# Minibinder variants against a DUF1059 domain-containing protein

The target is a DUF1059 domain-containing protein from Hyphomicrobiales.

Target sequence: MREEKRMYELDCAGVIPGCARVIRADTESEVFSRAVMQARRMGYDRLPAAMLDRFRENMTEVSERSIQAAG

Starting binder, the first template: MSKLEKIVLKEAKKAAKIAEKMIKEGKSEREIRKALWEYLGAKFGSLEDEHELADAGYLFPMYMAELGFGKDMYNIN

A model of the two together, with the target as the first chain:
């Protein structure tokens, strides 16, 4: 089986209050940065440390096929 | 400008030079984007202060966009 392209995903629900988006990107760094950008757009000028911990704890590795199926 | 802001800008300028080289080599946009985000992780991913880590993750794509490499990095789909 050829290796499928792996991506990283963070479901904002329960991580960023009031956010229902799912962030997906090719790297953990991009997902993390986009989560920071999302939280700042929602009014968190200084993100709580617990929220930052949750970004790392709730980030998952997914395949492009599983992303489409979750659709 | 804070010390962290200066450092992130300096690293963003280095990353821009890498991206310019990759463009000349004919690398794909996805390939270049991945390399830029990996560069961020390599330079700042071990910061122990989580607020500094979050700030670097916010500033880097902003600086890359200002340097002309950030439309896809800043584009939220």
């Amino acid at each position: 089986m050829r290796e499928e392209k792996r991506m990283y995903e963070l479901d904002c629900a329960g991580v960023i209050p009031g956010c229902a988006r799912v962030i997906r990107a090719d790297t953990e760094s991009e997902v993390f940065s986009r989560a920071v950008m999302q939280a700042r757009r929602m009014g968190y000028d200084r993100l709580p440390a617990a929220m930052l911990d949750r970004f790392r704890e709730n980030m998952t590795e997914v395949s492009e096929r599983s992303i489409q199926a979750a659709g | 400008m804070s010390k962290l802001e200066k450092i992130v800008l300096k690293e963003a300028k280095k990353a821009a030079k890498i991206a310019e080289k990759m463009i000349k080599e004919g690398k794909s946009e996805r390939e270049i984007r991945k390399a830029l985000w990996e560069y961020l992780g390599a330079k700042f991913g071990s910061l122990e202060d989580e607020h500094e880590l979050a700030d670097a993750g916010y500033l880097f794509p902003m600086y890359m966009a200002e340097l002309g490499f950030g439309k896809d990095m800043y584009n939220i789909n």

All structures and outcomes described here are model predictions, and none has been measured in an experiment.

## 1. Positions 37 and 54

This variant changes W to A at position 37 and A to L at position 54. In binder helix 2, W37 lies across target T27, S29, E30 and S33, hydrogen bonding with S29 and E30. In helix 3, A54 meets target V36 and L52.

If the binder takes on these replacements, its engagement with the target will likely be severely impaired. No reliable binding mode emerges. Alanine may leave a gap, leucine may crowd a close fit, or both.

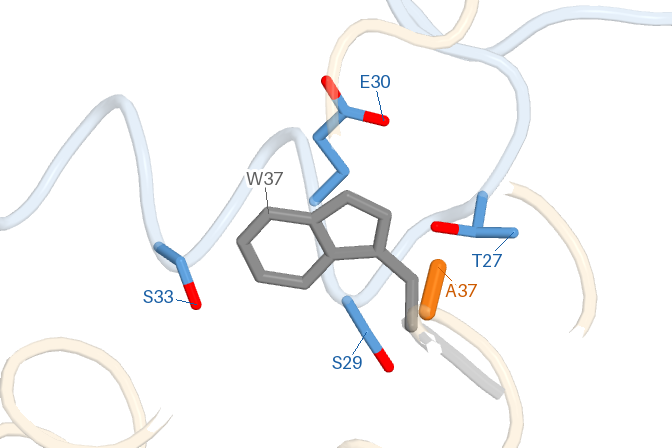
W to A at position 37, overlaid on the template pose, with the old side chain gray, the new one orange and target T27, S29, E30 and S33 blue. Dashes in these pictures mark polar contacts in a single prediction; only those that persist from model to model count as bonds in the text.

## 2. Positions 41 and 50

The replacements are G to L at position 41 and E to K at position 50. Binder G41 grazes target S29, while E50 rests against target L52, near the like-charged D53.

This variant is predicted to bind far less tightly than the template, and its placement is uncertain. Leucine may not fit where helix 2 passes target S29, though the pair does not separate the two effects.

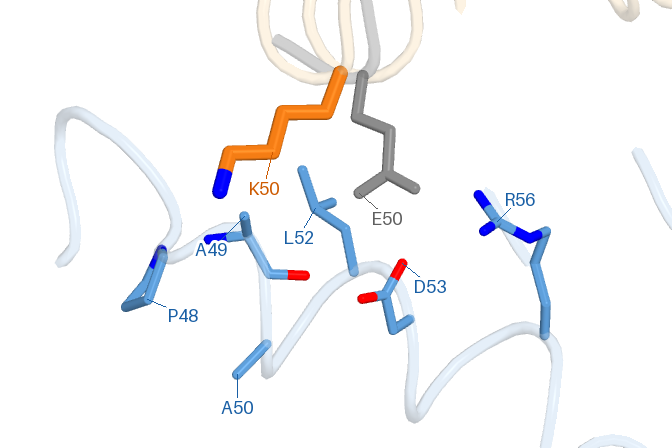
E to K at position 50, overlaid on the template pose near target L52, D53 and R56.

## 3. Position 37

The only replacement is W to F at position 37, where tryptophan covers target T27, S29, E30 and S33.

Binding is expected to decrease sharply relative to the template, and the model finds no convincing complex. Phenylalanine is smaller and lacks the ring NH that can hydrogen bond to target E30. This particular template probably has too little support elsewhere to absorb the loss.

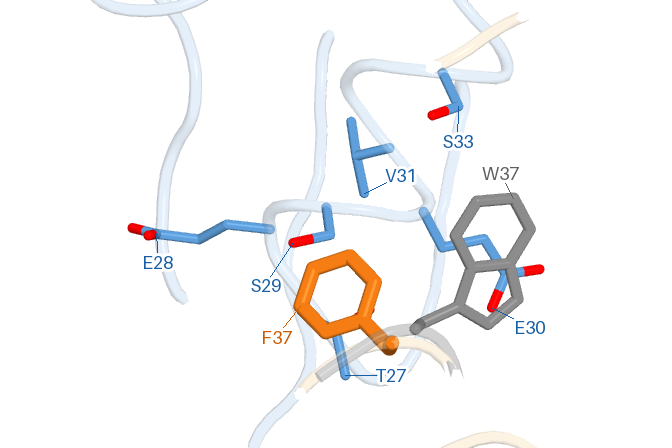
W to F at position 37, overlaid on the template pose near target T27, S29, E30 and S33.

## 4. Positions 30, 53 and 61

This variant combines R to G at position 30, L to I at position 53 and P to V at position 61. Binder R30 forms salt bridges with target D26 and E64, L53 touches target F32, and P61 touches target M37.

Given these replacements, predicted binding drops steeply, leaving no dependable structure. Glycine cannot keep the salt bridges, and the beta-branched residues may fit helix 3 poorly, but the blame cannot be divided.

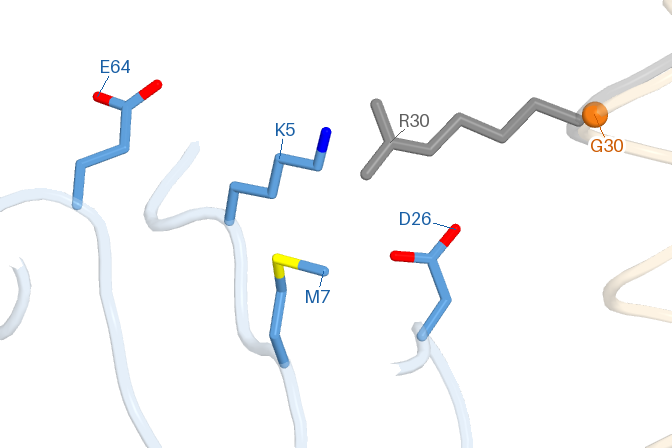
R to G at position 30, with target K5, M7, D26 and E64.

## 5. Positions 54, 57 and 58

Helix 3 takes A to L at position 54, G to E at position 57 and Y to W at position 58. Binder A54 contacts target V36 and L52, G57 makes a backbone hydrogen bond to target S33, and Y58 lies against target V36, M37 and R40.

The computed affinity, set against the template, comes out far behind. The binder has no well-defined placement. All the new side chains are larger, so together they may hold the helix off the target.

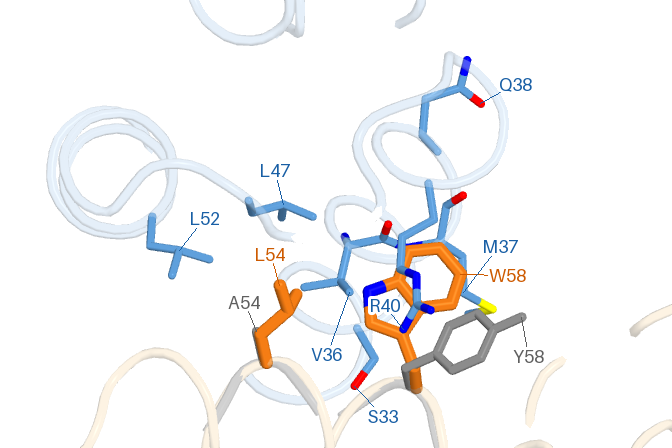
Y to W at position 58 and A to L at position 54, overlaid on the template pose near target V36, M37, R40 and L52.

## 6. Position 57

The single replacement is G to I at position 57, where the binder backbone hydrogen bonds to target S33.

With isoleucine here, engagement with the target will likely be greatly weakened. The model cannot settle on a complex. Having no side chain, glycine probably permits a close approach that a bulky residue blocks, which could also account for variant 5.

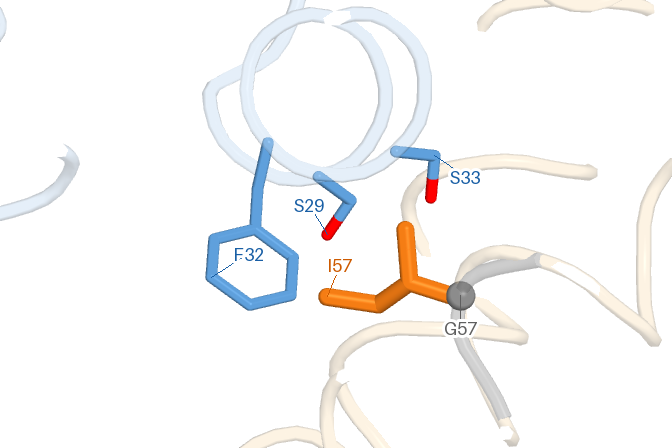
G to I at position 57, overlaid on the template pose near target S29, F32 and S33.

## 7. Positions 33 and 74

This variant changes R to I at position 33 and Y to K at position 74. Binder R33 forms a salt bridge with target E30 but sits near the positive target R34. In helix 4, binder Y74 contacts target M37.

The variant is modelled as binding much less tightly than the template, with no trustworthy pose. Lysine may be a poor substitute for an aromatic ring against methionine, although the change at position 33 could contribute.

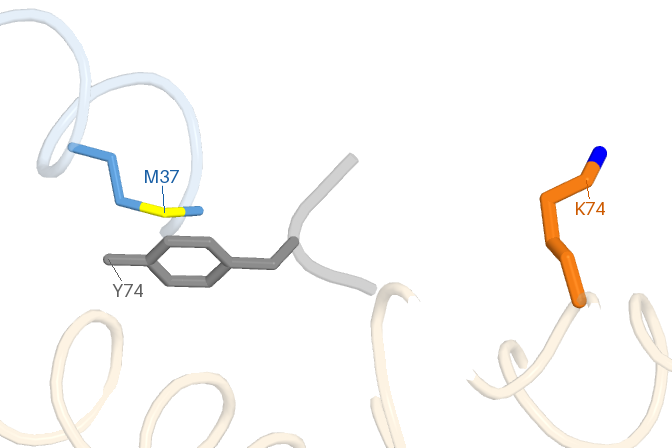
Y to K at position 74, overlaid on the template pose near target M37.

## 8. Positions 37 and 51

The replacements are W to H at position 37 and H to L at position 51. Binder W37 covers the patch around target S29 and E30. Binder H51 leans on target R46 and hydrogen bonds to the backbone of target L47.

Relative to the template, a large decrease in binding is expected. The new contacts cannot be read with confidence. Histidine covers less surface than tryptophan, and leucine's side chain cannot hydrogen bond, so either loss may matter.

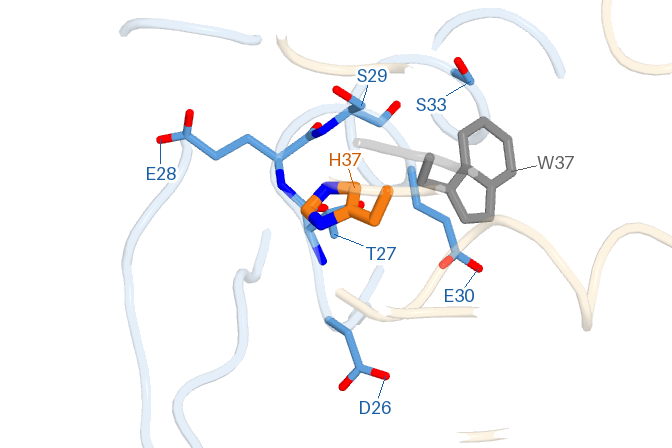
W to H at position 37, overlaid on the template pose near target T27, S29, E30 and S33.

## 9. Positions 30 and 38

Helix 2 takes R to V at position 30 and E to S at position 38. Binder R30 pairs with target D26 and E64, while E38 only brushes target T27.

Predicted binding falls a long way, and no credible complex forms in the model. As in variant 4, losing the arginine's reach to the acidic residues is a plausible cause, but it is not tested alone. The starting binder remains the template.

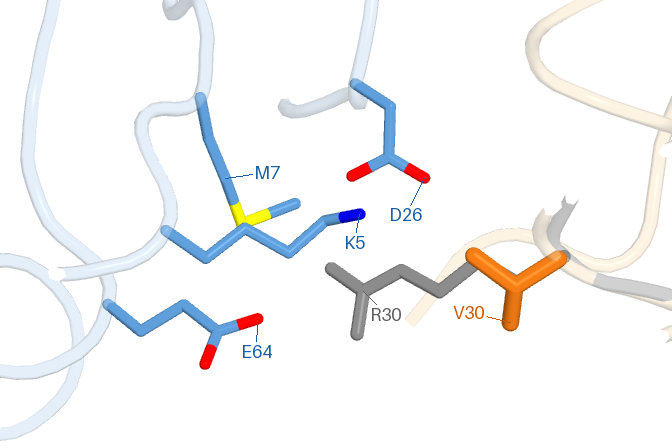
R to V at position 30, overlaid on the template pose near target K5, D26 and E64.

## 10. Positions 33 and 50

This variant changes R to P at position 33 and E to K at position 50. Binder R33 pairs with target E30 close to target R34, and binder E50 touches target L52 close to D53.

Its predicted affinity comes out ahead, and it becomes the template. Binder K50 keeps the contact with target L52 and forms a salt bridge with D53. Binder P33 makes no lasting contact, R30 loses its bridge to target E64, and K34 comes near the like-charged target K5.

Turning repulsion into attraction at target D53 is the likeliest benefit, though proline's share is unknown. The result also points to L41 as the problem in variant 2.

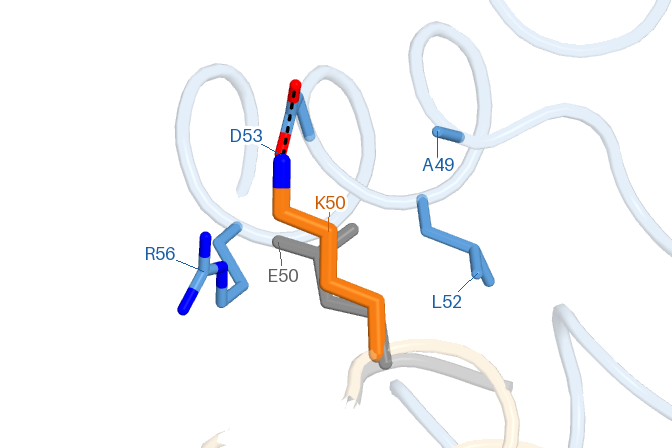
E to K at position 50, with target A49, L52, D53 and R56.

## 11. Positions 33, 37 and 72

The replacements are P to R at position 33, W to F at position 37 and D to Y at position 72. Binder P33 has no regular partner, W37 still covers the patch around target E30, and D72 makes a backbone hydrogen bond to target R34.

If the binder takes on all three, its engagement will likely be enhanced, so they are carried forward. The restored R33 lies against target E30, near R34. Binder F37 contacts target S29, E30 and S33 and keeps the backbone hydrogen bond to S29, which the backbone of binder G41 now bonds to as well. Y72 has no consistent target contact.

The contrast with variant 3 shows that phenylalanine's effect depends on the surrounding sequence. With K50 supporting helix 3, the smaller ring may let helix 2 settle closer, but no single replacement can be credited.

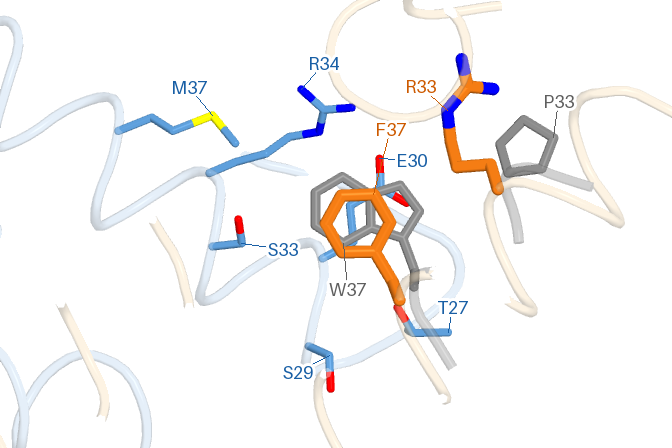
W to F at position 37 and P to R at position 33, with target S29, E30, S33 and R34.

## 12. Positions 51 and 76

This variant changes H to Q at position 51 and I to D at position 76. Binder H51 contacts target R46 and hydrogen bonds to the L47 backbone. In the binder's C-terminal loop, I76 rests against target R34.

The variant is predicted to bind more tightly than the template and takes its place. Q51 keeps the contact with target R46 without the bond to L47. D76 forms a salt bridge with target R34, and binder N75 gains a backbone hydrogen bond to that arginine. An acid probably suits this basic site better than isoleucine, although Q51 may also help.

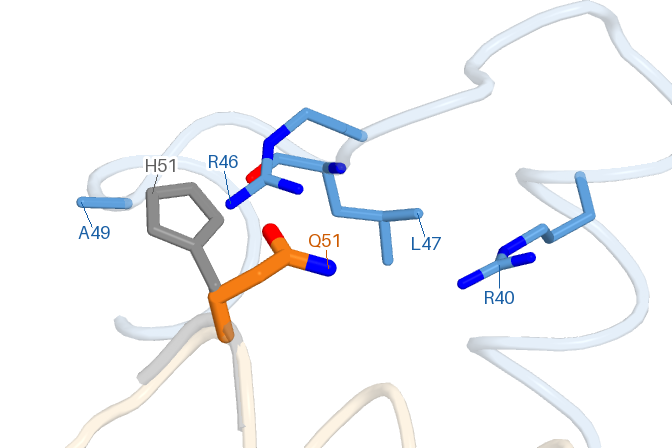
H to Q at position 51, with target R40, R46, L47 and A49.

## 13. Position 37

The replacement is F to R at position 37, where the ring sits on target S29, E30 and S33.

Binding is expected to decrease greatly relative to the template, and the binder's position becomes uncertain. Although target E30 offers an opposite charge, a flexible arginine apparently cannot stand in for a flat aromatic surface.

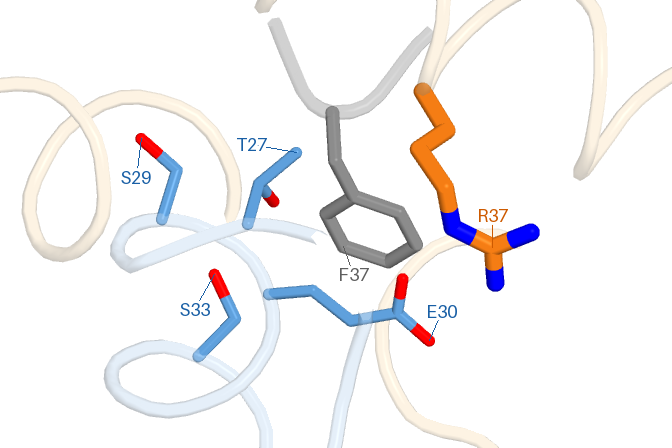
F to R at position 37, with target T27, S29, E30 and S33.

## 14. Position 40

This variant changes L to D at position 40, in helix 2. The leucine makes only glancing contact with target S29 and S33.

Given aspartate here, modelled binding drops heavily, with no reliable complex. Such light contacts do not explain the loss. Leucine may support the binder's own fold, or a charge may be costly to bury here.

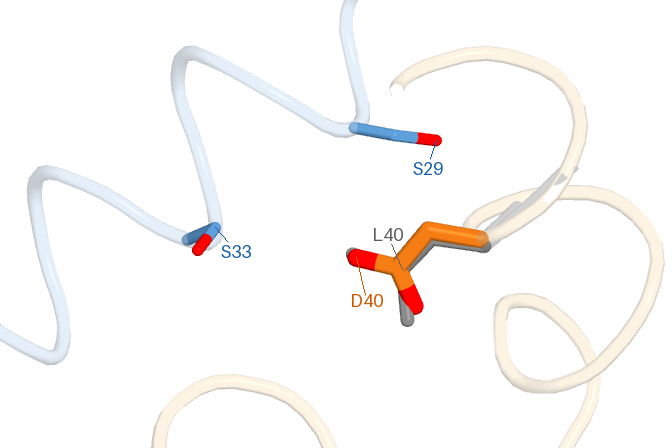
L to D at position 40, overlaid on the template pose near target S29 and S33.

## 15. Positions 51, 58 and 74

The replacements are Q to W at position 51, Y to H at position 58 and Y to W at position 74. Binder Q51 touches target R46, Y58 touches target M37 and R40, and Y74 also meets M37.

Set against the template, the predicted affinity comes out behind. W51 reaches target R46, A49 and L52 and hydrogen bonds to the L47 backbone, while W74 stays on target M37. H58 retains only target R40, and binder N75 loses its bond to target R34. Those losses may outweigh the broader contact at position 51.

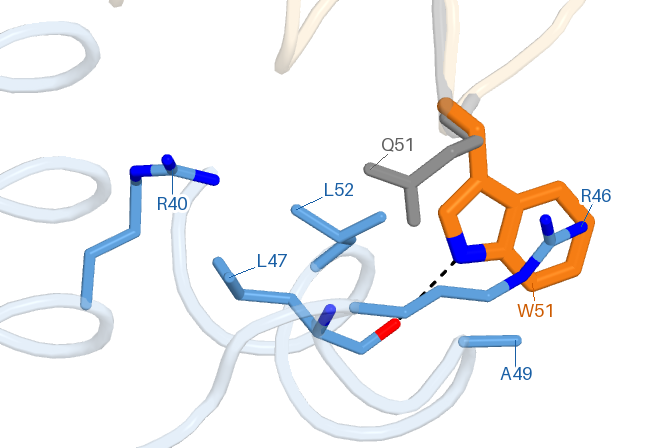
Q to W at position 51, with target R46, L47, A49 and L52.

## 16. Positions 37 and 73

This variant changes F to L at position 37 and M to I at position 73. Binder F37 covers target S29, E30 and S33, and M73 makes a backbone hydrogen bond to target R34.

With both replacements, engagement will likely be badly impaired. The binder shifts, placing L37 on target S33 and R34 while I73 just skims target M37. Binder K34 gains salt bridges with target D26 and E30, but binder R30 loses its own with target D26 and E64. An aromatic ring may be needed to keep helix 2 in register, though I73 could also disturb the fit.

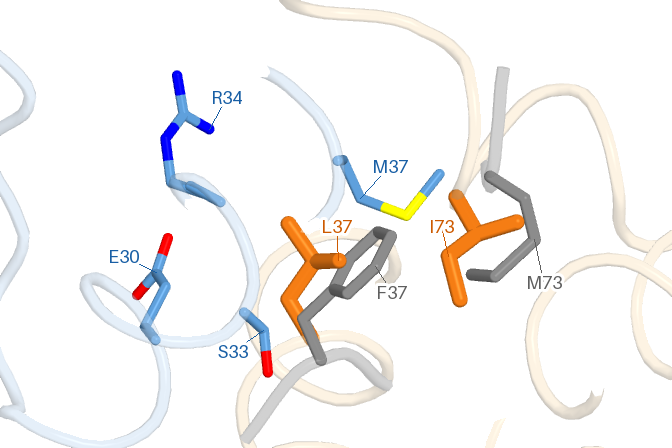
F to L at position 37 and M to I at position 73, with the template overlaid on the variant's pose near target E30, S33, R34 and M37.

## 17. Position 76

The sole replacement is D to E at position 76, where aspartate forms a salt bridge with target R34.

This variant is computed to bind more tightly and becomes the template. E76 pairs with target R21 instead. Binder N77 gains a hydrogen bond to target D26, and binder K34 now touches target T27. Since the charge is unchanged, the extra methylene probably helps through reach, giving the loop a more favorable arrangement.

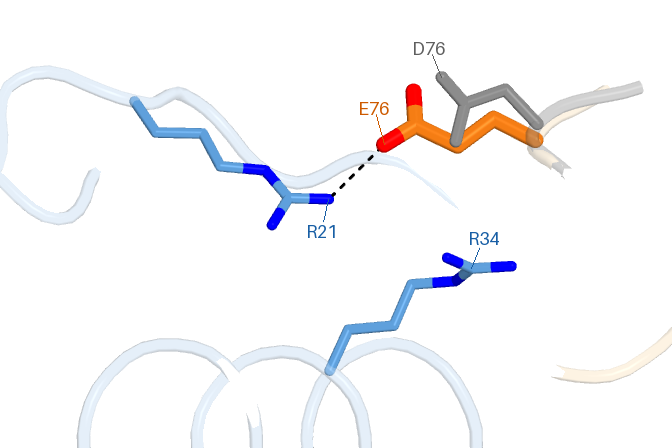
D to E at position 76, with target R21 and R34.

## 18. Positions 53 and 74

The replacements are L to N at position 53 and Y to Q at position 74. Binder L53 lies against target F32. Y74 contacts target M37 and makes a backbone hydrogen bond to target R34.

Binding is expected to fall far below that of the template, and no clear pose remains. Polar amides probably make poor partners for these hydrophobic target residues, though neither replacement is tested separately.

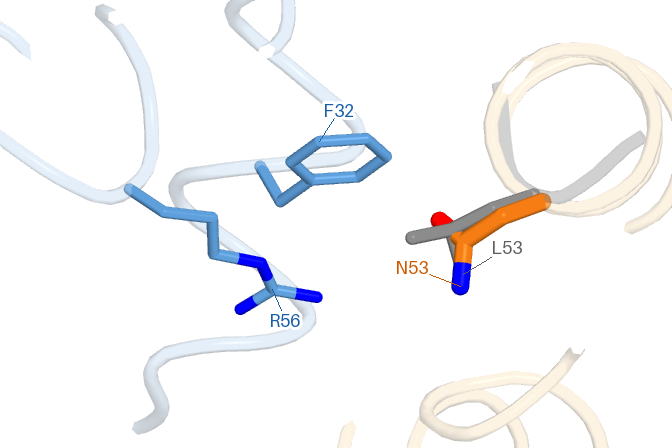
L to N at position 53, overlaid on the template pose near target F32 and R56.

## 19. Positions 37 and 51

This variant changes F to W at position 37 and Q to E at position 51. Binder F37 sits on target S29, E30 and S33, and Q51 touches target R46.

Predicted binding drops sharply, so the template stands. W37 extends to target T27 and E51 forms a salt bridge with target R46, yet the binder moves. Its R33 leaves target E30, and its M73 loses the backbone bond to target R34. The local gains do not explain the result. Tryptophan serves in earlier templates, so either it suits this one less well or E51 draws the binder out of position.

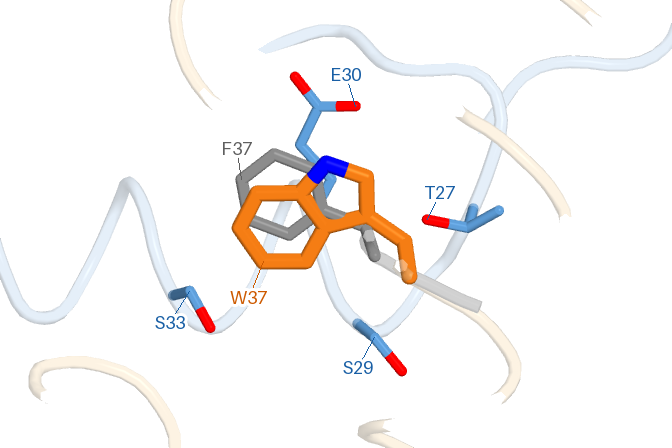
F to W at position 37, with target T27, S29, E30 and S33.

## The resulting design

Variant 17 is the best overall and is predicted to bind far better than the starting binder. It carries W to F at position 37, E to K at position 50, H to Q at position 51, D to Y at position 72 and I to E at position 76.

Final sequence: MSKLEKIVLKEAKKAAKIAEKMIKEGKSEREIRKALFEYLGAKFGSLEDKQELADAGYLFPMYMAELGFGKYMYNEN

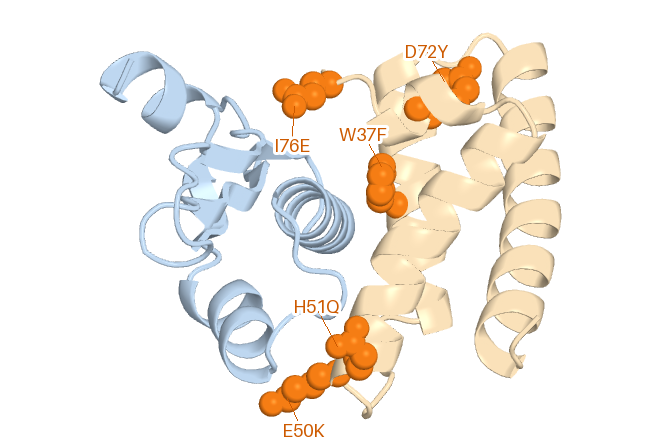
The whole final complex, with the target pale blue, the binder pale orange and the side chains that differ from the start as orange spheres.

## What this target wants from a binder

The predictions favor a close fit of binder helices 2 and 3 against the target's helical face from S29 to R40. Binder position 37 needs a large aromatic ring over target S29, E30 and S33: tryptophan in the starting sequence, phenylalanine in the best one. Binder G57 appears to leave necessary room at target S33, and combined replacements suggest keeping G41 and A54 small too. The favored hydrophobic contacts place binder L53 on target F32, and binder Y58, P61 and Y74 around target M37.

Around this center, the predictions favor complementary charges: binder R30 with target D26 and E64, binder K50 with target D53, and binder D55 with target R40. At binder position 76, glutamate reaching target R21 is preferred to aspartate. The best design also keeps a neutral Q51 beside target R46, while its backbone at positions 73 to 75 holds target R34.

The predictions disfavor bulk at binder position 57, arginine at 37 and aspartate at 40. Less directly, they argue against non-aromatic residues at 37, removing R30, and replacing L53 or Y74 with small polar or charged side chains. An added contact is favored only when the rest of the interface can accommodate it.